# Designing a minibinder against Bacteroides serine acetyltransferase

The target was serine acetyltransferase from Bacteroides.

Target sequence: MVVEILHASQWCHKHKFRVGEKLFDGLMHLLCAADIRGCSDIHPSVSFSHGAHGVIINKDAIIGEKCIIGAKVTLGNAFPHGGAPRLGKYVYVGVGAFIGGNIKVADYVVVGANSVLTKDVLEPEVIVAGVPAKVIRKLTDEEKRMLEW

Starting binder sequence: HIIDALKKVVEDIFKKVIKKQKDKEYKEKLKKLYKLLKELLELFKKDPKNPNIFKLIEKIFETMAEFIDKLDPEILIAIFKILITIIQMMSN

Co-folded model of the target and the binder:
Amino acid sequence: MVVEILHASQWCHKHKFRVGEKLFDGLMHLLCAADIRGCSDIHPSVSFSHGAHGVIINKDAIIGEKCIIGAKVTLGNAFPHGGAPRLGKYVYVGVGAFIGGNIKVADYVVVGANSVLTKDVLEPEVIVAGVPAKVIRKLTDEEKRMLEW
Amino acid sequence: HIIDALKKVVEDIFKKVIKKQKDKEYKEKLKKLYKLLKELLELFKKDPKNPNIFKLIEKIFETMAEFIDKLDPEILIAIFKILITIIQMMSN
Repeated sequence: MVVEILHASQWCHKHKFRVGEKLFDGLMHLLCAADIRGCSDIHPSVSFSHGAHGVIINKDAIIGEKCIIGAKVTLGNAFPHGGAPRLGKYVYVGVGAFIGGNIKVADYVVVGANSVLTKDVLEPEVIVAGVPAKVIRKLTDEEKRMLEW
Repeated sequence: HIIDALKKVVEDIFKKVIKKQKDKEYKEKLKKLYKLLKELLELFKKDPKNPNIFKLIEKIFETMAEFIDKLDPEILIAIFKILITIIQMMSN
């Protein structure tokens, strides 16, 4: 449901069907309780856990290939600083995590549930968690392969 | 035949809702939507790459927007399902 509505809104955005884009963005709000808009640079392969309930994605965020976004995740600004996060490929964002500000998150990063991440994570294949989020450890090879499903 | 199934859904839902309407203005707008959806489905079945498909989709969006707050929920859901399905088929 979420992915289909997002793709339809993105299609409308691409083809400049402004009315259609707004209608599908409204449907996302009403049916999924999510603020995810068709103007967003979200790769088509991105998936949302639990129907994206409570997800908020700033329109300027960039989400790369095969990312997994948990429920109640926010990708937003980090007051007083503007900008929005840029996620690489195969990033897993745990339920309830906040990622904010003009920051980069490298490929194969796992963001722990309910973590608050406001600084770059430039090292790939790590787990970050906590408030504020810090690198906990590197992924194992098996964990990396799990992200590829 | 997914398109034929969609035509049946459109016909059943619109006939049901239109039959119950007493407001002439709303009834005429529903008939306009019904006609546009039938044209879209027929054109997509016959020639799914026809550029006029984009024009029909745009007209459907514009017509919906004119009275979106008054549309019966059954009509609204049917239109969205049809448009999502068509957009997915066009994107593959």

All structures and effects on binding described here were computed, not measured.

## Trial 1: E58D and I84L

In the binder, E58 on helix 3 lay against target F17, and I84 on helix 4 against target F24. Editing both left predicted binding about the same, so the starting sequence remained the working design. D58 still met F17, while L84 reached target I5 as well as F24. These conservative swaps apparently preserved the fit.

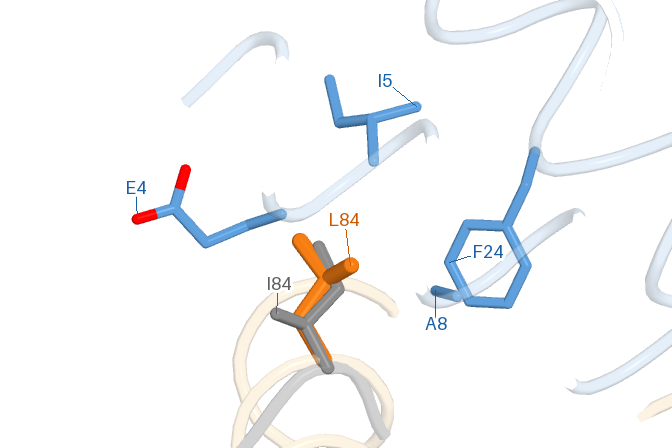
I84L beside target E4, I5, A8 and F24, with the old side chain gray, the new one orange and target residues blue. These views use one predicted model apiece and draw its polar contacts as dashes; the text counts only contacts that most of the models share.

## Trial 2: K7R and F54Y

Binder K7, on helix 1, had no lasting target contact; F54, on helix 3, rested on target W11, H15 and F17. The pair was predicted to strengthen binding and entered the working design. R7 stayed off the interface, and Y54 kept the same partners. Tyrosine adds a hydroxyl that might suit the neighboring histidine, but no new contact explained the gain.

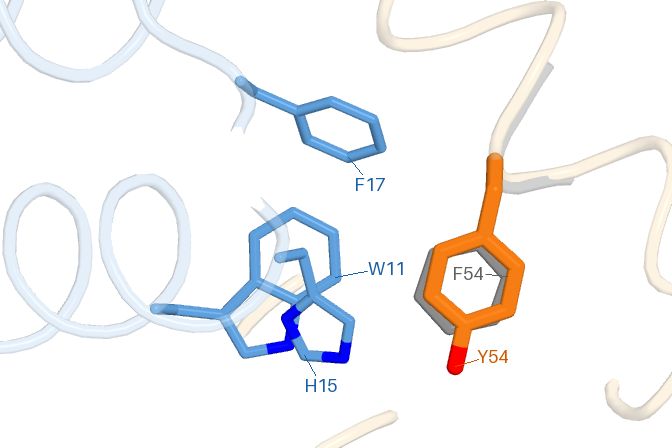
F54Y with target W11, H15 and F17.

## Trial 3: D23S and L83V

The binder's loop residue D23 had no regular partner on the target, and L83 on helix 4 only grazed target F24. Predicted binding weakened sharply, and the edits were dropped. The variant could not be placed reliably on the target. Either residue may have supported the binder's own fold.

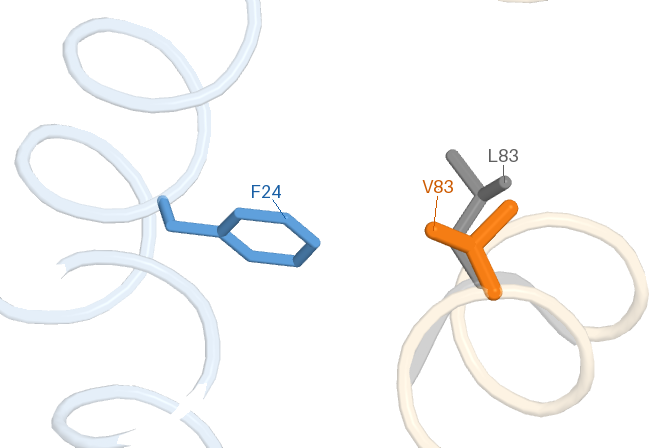
L83V near target F24.

## Trial 4: L56I and Q88K

Binder L56, on helix 3, was outside the interface, while Q88 on helix 4 brushed target E4. Little changed in predicted binding, and neither edit was kept. I56 remained uninvolved, but K88 formed a salt bridge with E4. At an exposed edge, competition from water may cancel much of a charge pair's benefit.

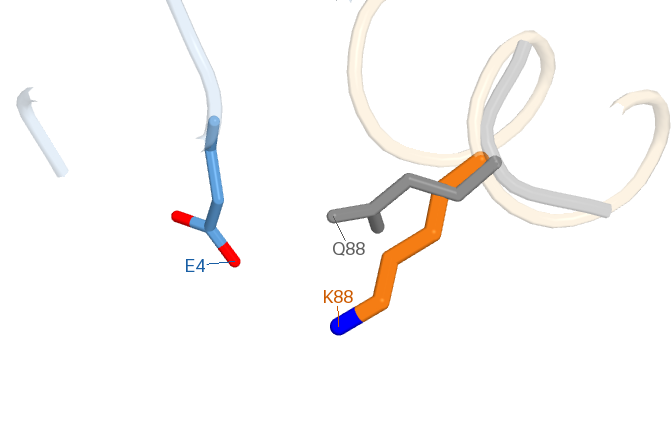
Q88K and target E4.

## Trial 5: K46R and M90L

K46, on binder helix 2, made no steady contact, and M90 on helix 4 leaned on target W11. Together the edits were predicted to strengthen binding, and both joined the working design. R46 stayed clear of the target, while L90 still met W11. Leucine is less flexible than methionine and may settle against the ring at lower cost, though neither edit was tested alone.

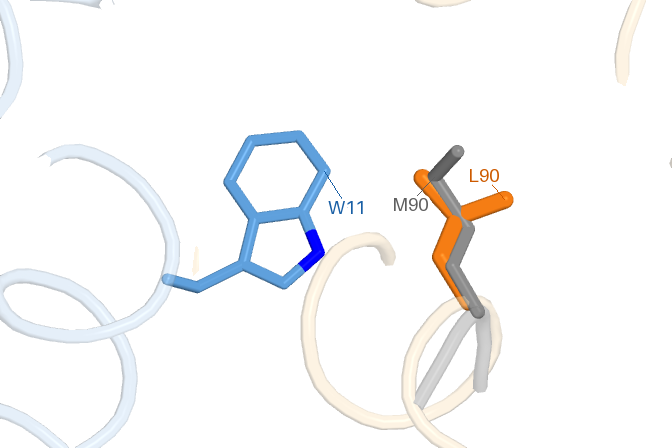
M90L next to target W11.

## Trial 6: L83F and I84L

On binder helix 4, L83 skimmed target F24 and I84 sat against it. The prediction was for much weaker binding, so the pair was discarded. Both new residues packed on F24, and binder I57 gained target F17, so the contacts did not explain the loss. Since I84L was tolerated in trial 1, L83F was the likelier cause, perhaps because this position needs leucine's shape.

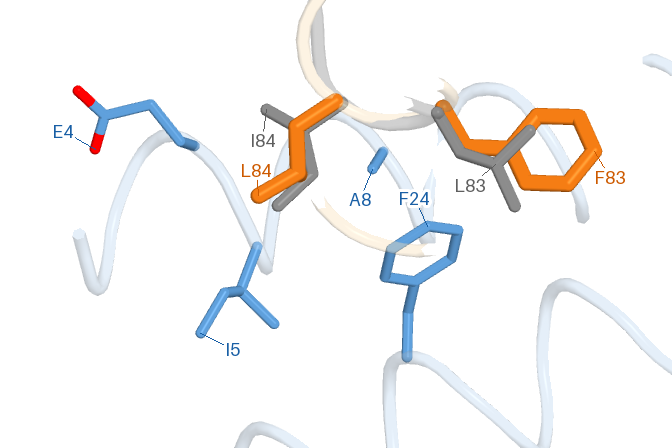
I84L and L83F with target E4, I5, A8 and F24.

## Trial 7: K16E and F80Y

Binder K16, on helix 1, did not engage the target; F80, on helix 4, covered target L23, F24 and L27. These edits were predicted to weaken binding and were not retained. E16 gained no partner. Y80 kept the old contacts and hydrogen-bonded to the L23 backbone, which may not have repaid the cost of bringing a polar group onto a greasy patch.

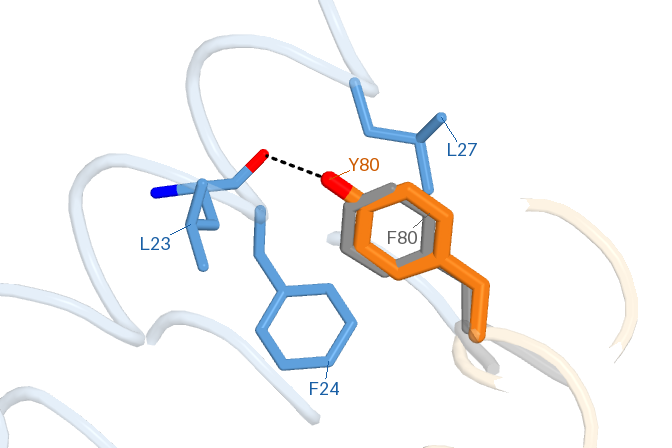
F80Y against target L23, F24 and L27.

## Trial 8: M64V and I84L

M64 on binder helix 3 reached target L23, and I84 contacted target F24. Binding was predicted to weaken, and the working design stood. L84 held on to F24, but V64 hardly reached L23, and binder loop residue I68 lost it. Valine was probably too short to cover this leucine.

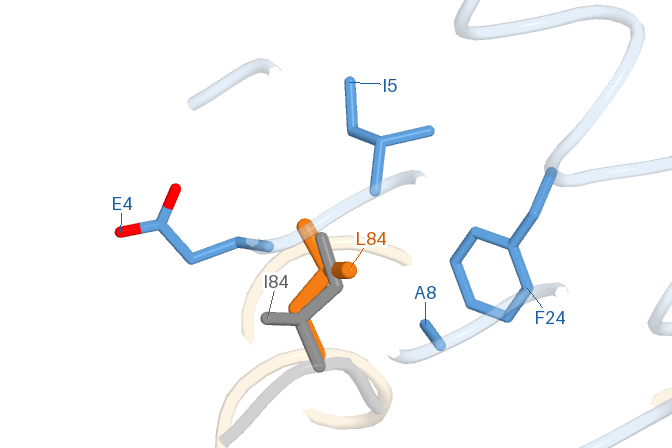
I84L among target E4, I5, A8 and F24.

## Trial 9: V9A and P73L

Neither binder V9 on helix 1 nor P73 on helix 4 touched the target consistently. Predicted binding was essentially unchanged, and the edits were left behind. A9 and L73 also stayed out of the interface, which probably explained the tolerance.

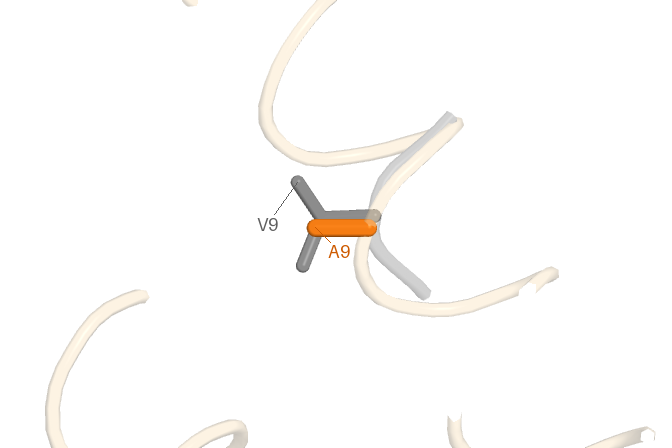
V9A, with no target residue near enough to draw.

## Trial 10: I77V and F80Y

Binder I77, on helix 4, lacked a stable target contact, whereas F80 spanned target L23, F24 and L27. Weaker binding was predicted, and the pair was set aside. V77 found no partner, and Y80 lost L23 and made no hydrogen bond to it. A second decline with F80Y pointed toward the hydroxyl as a liability.

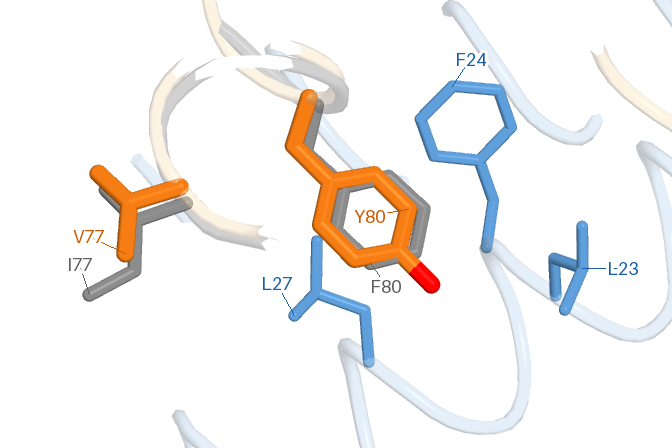
F80Y and I77V with target L23, F24 and L27.

## Trial 11: Y54T and F61Y

Binder Y54 lay on target W11, H15 and F17. F61, also on helix 3, nestled among target C12, F17, V19, G20, L23 and F24. The edits were predicted to weaken binding greatly and were rejected. No dependable pose emerged. Removing one ring and adding a hydroxyl in a nonpolar hollow could each have contributed.

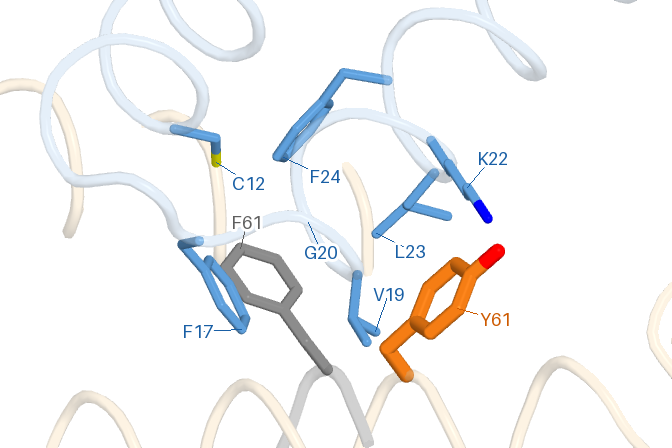
F61Y amid target C12, F17, V19, G20, K22, L23 and F24.

## Trial 12: F61M and I87V

Binder F61 filled that hollow, while I87 on helix 4 met target A8, W11 and F24. A large loss of binding was predicted, so neither edit stayed. M61 retained only C12, G20 and F24, and V87 lost F24, although binder E62 picked up target V19. Both slimmer side chains probably left hydrophobic surface uncovered.

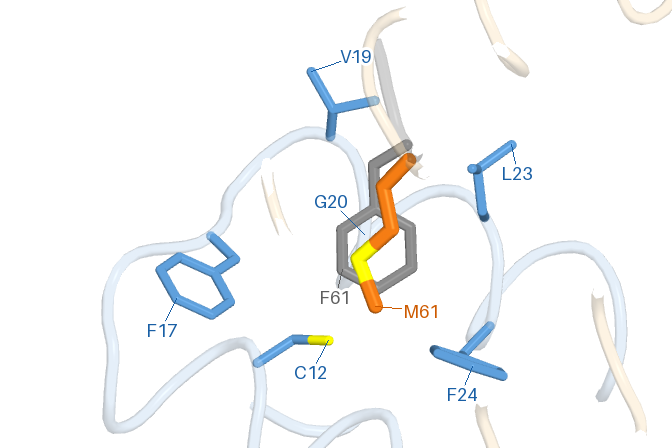
F61M with target C12, F17, V19, G20, L23 and F24.

## Trial 13: F61V and L83Y

Binder F61 occupied the hollow around target G20, and L83 lay at the fringe of target F24. Predicted binding fell steeply, and the working design was unchanged. The variant had no trustworthy placement. Valine likely underfilled the hollow, and tyrosine may have fitted poorly at 83.

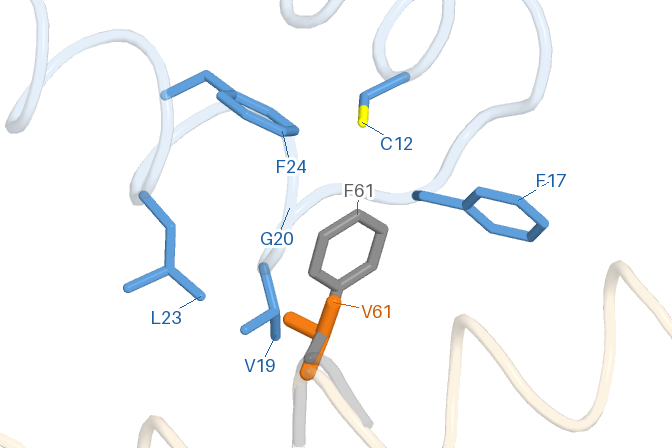
F61V, with the variant overlaid on the earlier design's pose, beside target C12, F17, V19, G20, L23 and F24.

## Trial 14: F61M and F80Y

Binder F61 and F80 shared target L23 and F24. Replacing both was predicted to weaken binding, and the variant was dropped. M61 again lost target F17, V19 and L23, while Y80 kept its packing and bonded to the L23 backbone. This decline was milder than in trial 12, suggesting that I87V had added to that loss.

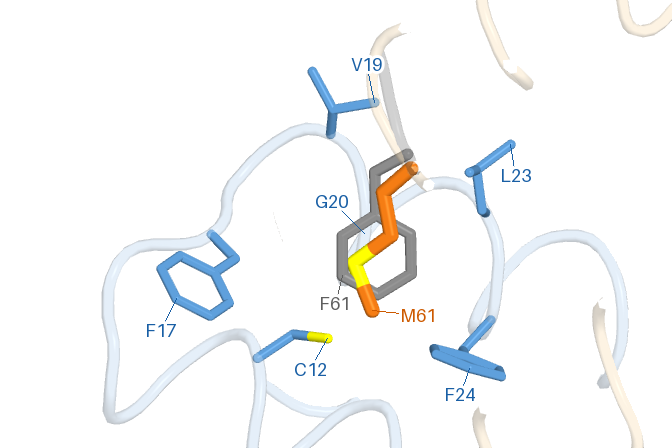
F61M facing target C12, F17, V19, G20, L23 and F24.

## Trial 15: E58G and F61W

Binder E58 flanked target F17, beside the hollow holding F61. The pair was predicted to weaken binding severely and was not adopted. The binder's position became uncertain. Tryptophan may have been too bulky, and glycine both removes side-chain contact and tends to destabilize helices.

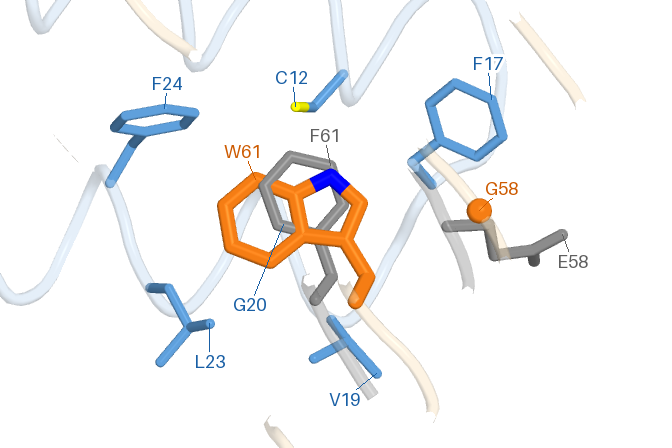
F61W and E58G with target C12, F17, V19, G20, L23 and F24.

## Trial 16: F61D and I84A

Binder F61 and I84 both pressed on target F24. Far weaker binding was predicted, and both edits were discarded. A84 still met F24, but D61 packed only on target F17 and V19, hydrogen-bonding to the backbone of R18, V19 and G20. Binder M64 and I68 shifted from L23 to V19, and F17 exchanged binder Y54 for I57. The polar bonds apparently could not replace a buried ring.

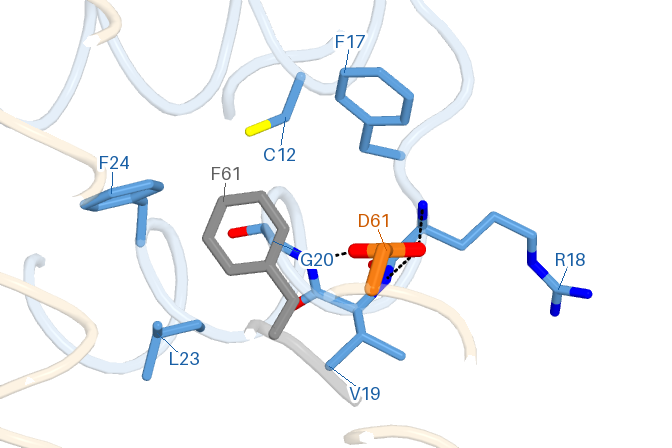
F61D near target C12, F17, R18, V19, G20, L23 and F24.

## Trial 17: Y54F and S91V

Binder Y54 contacted target W11, H15 and F17, while S91 on helix 4 just reached W11. The edits were predicted to weaken binding substantially and were not carried forward. F54 kept the same partners and V91 packed on W11, leaving the loss unexplained by contacts. Together with trial 2, this suggested a preference for tyrosine at 54, though S91V could have been responsible.

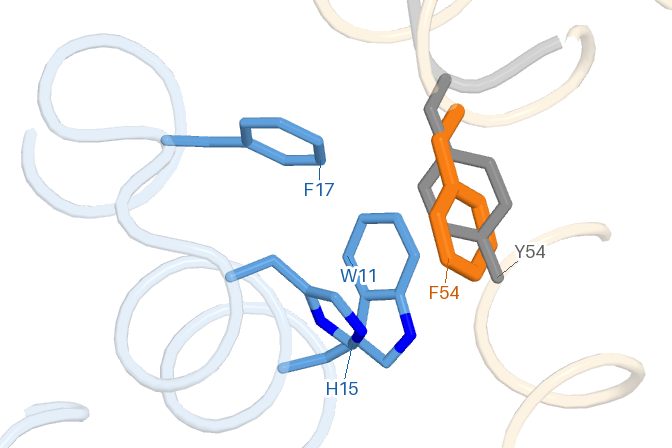
Y54F alongside target W11, H15 and F17.

## Trial 18: N50D and F80H

Binder loop residue N50 had no persistent contact, and F80 lay across target L23, F24 and L27. Predicted binding weakened greatly, and the pair was rejected. D50 stayed off the target, and H80 lost L23. Like tyrosine, histidine was probably too polar for this patch.

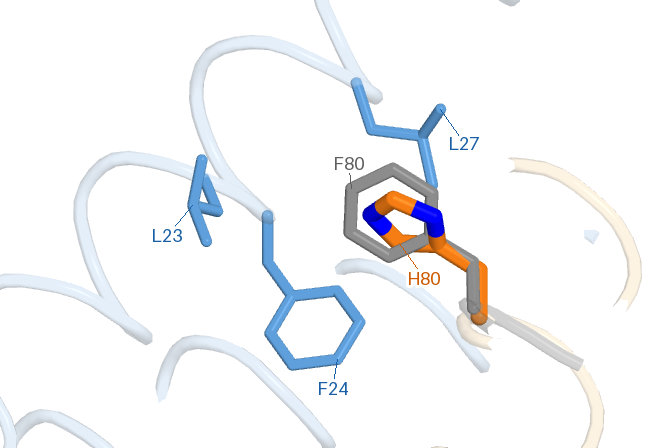
F80H by target L23, F24 and L27.

## What this target wants from a binder

The best design came from trial 5 and carried K7R, K46R, F54Y and M90L. It was predicted to bind far more strongly than the start, with a confidently modelled interface.

Final sequence: HIIDALRKVVEDIFKKVIKKQKDKEYKEKLKKLYKLLKELLELFKRDPKNPNIYKLIEKIFETMAEFIDKLDPEILIAIFKILITIIQMLSN

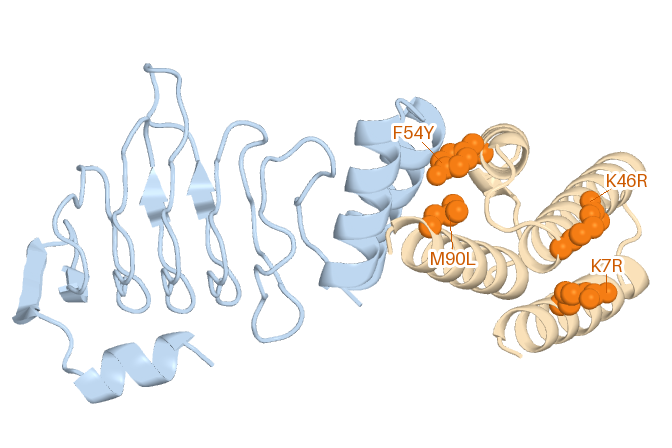
The final complex, with the target pale blue, the binder pale orange and side chains that differ from the start as orange spheres.

The predictions favored a largely hydrophobic face on binder helices 3 and 4. Phenylalanine suited both position 61, in the hollow around target G20, and position 80, over target L23, F24 and L27. Every variant with a smaller, larger or more polar residue at either position had weaker predicted binding.

Around target W11, the favored binder had tyrosine at 54, isoleucine at 57 and 87, and leucine at 90. Binder M64 and I68 covered target L23, with methionine's reach seemingly important. Position 84 appeared to accept isoleucine or leucine against target F24, and position 58 either acidic residue beside target F17.

Because edits came in pairs, these preferences remain inferences. The predictions argued against shortening binder M64 or I87, replacing L83 despite its slight contact, and trading hydrophobic packing for hydrogen bonds. An added salt bridge to target E4 brought no evident gain.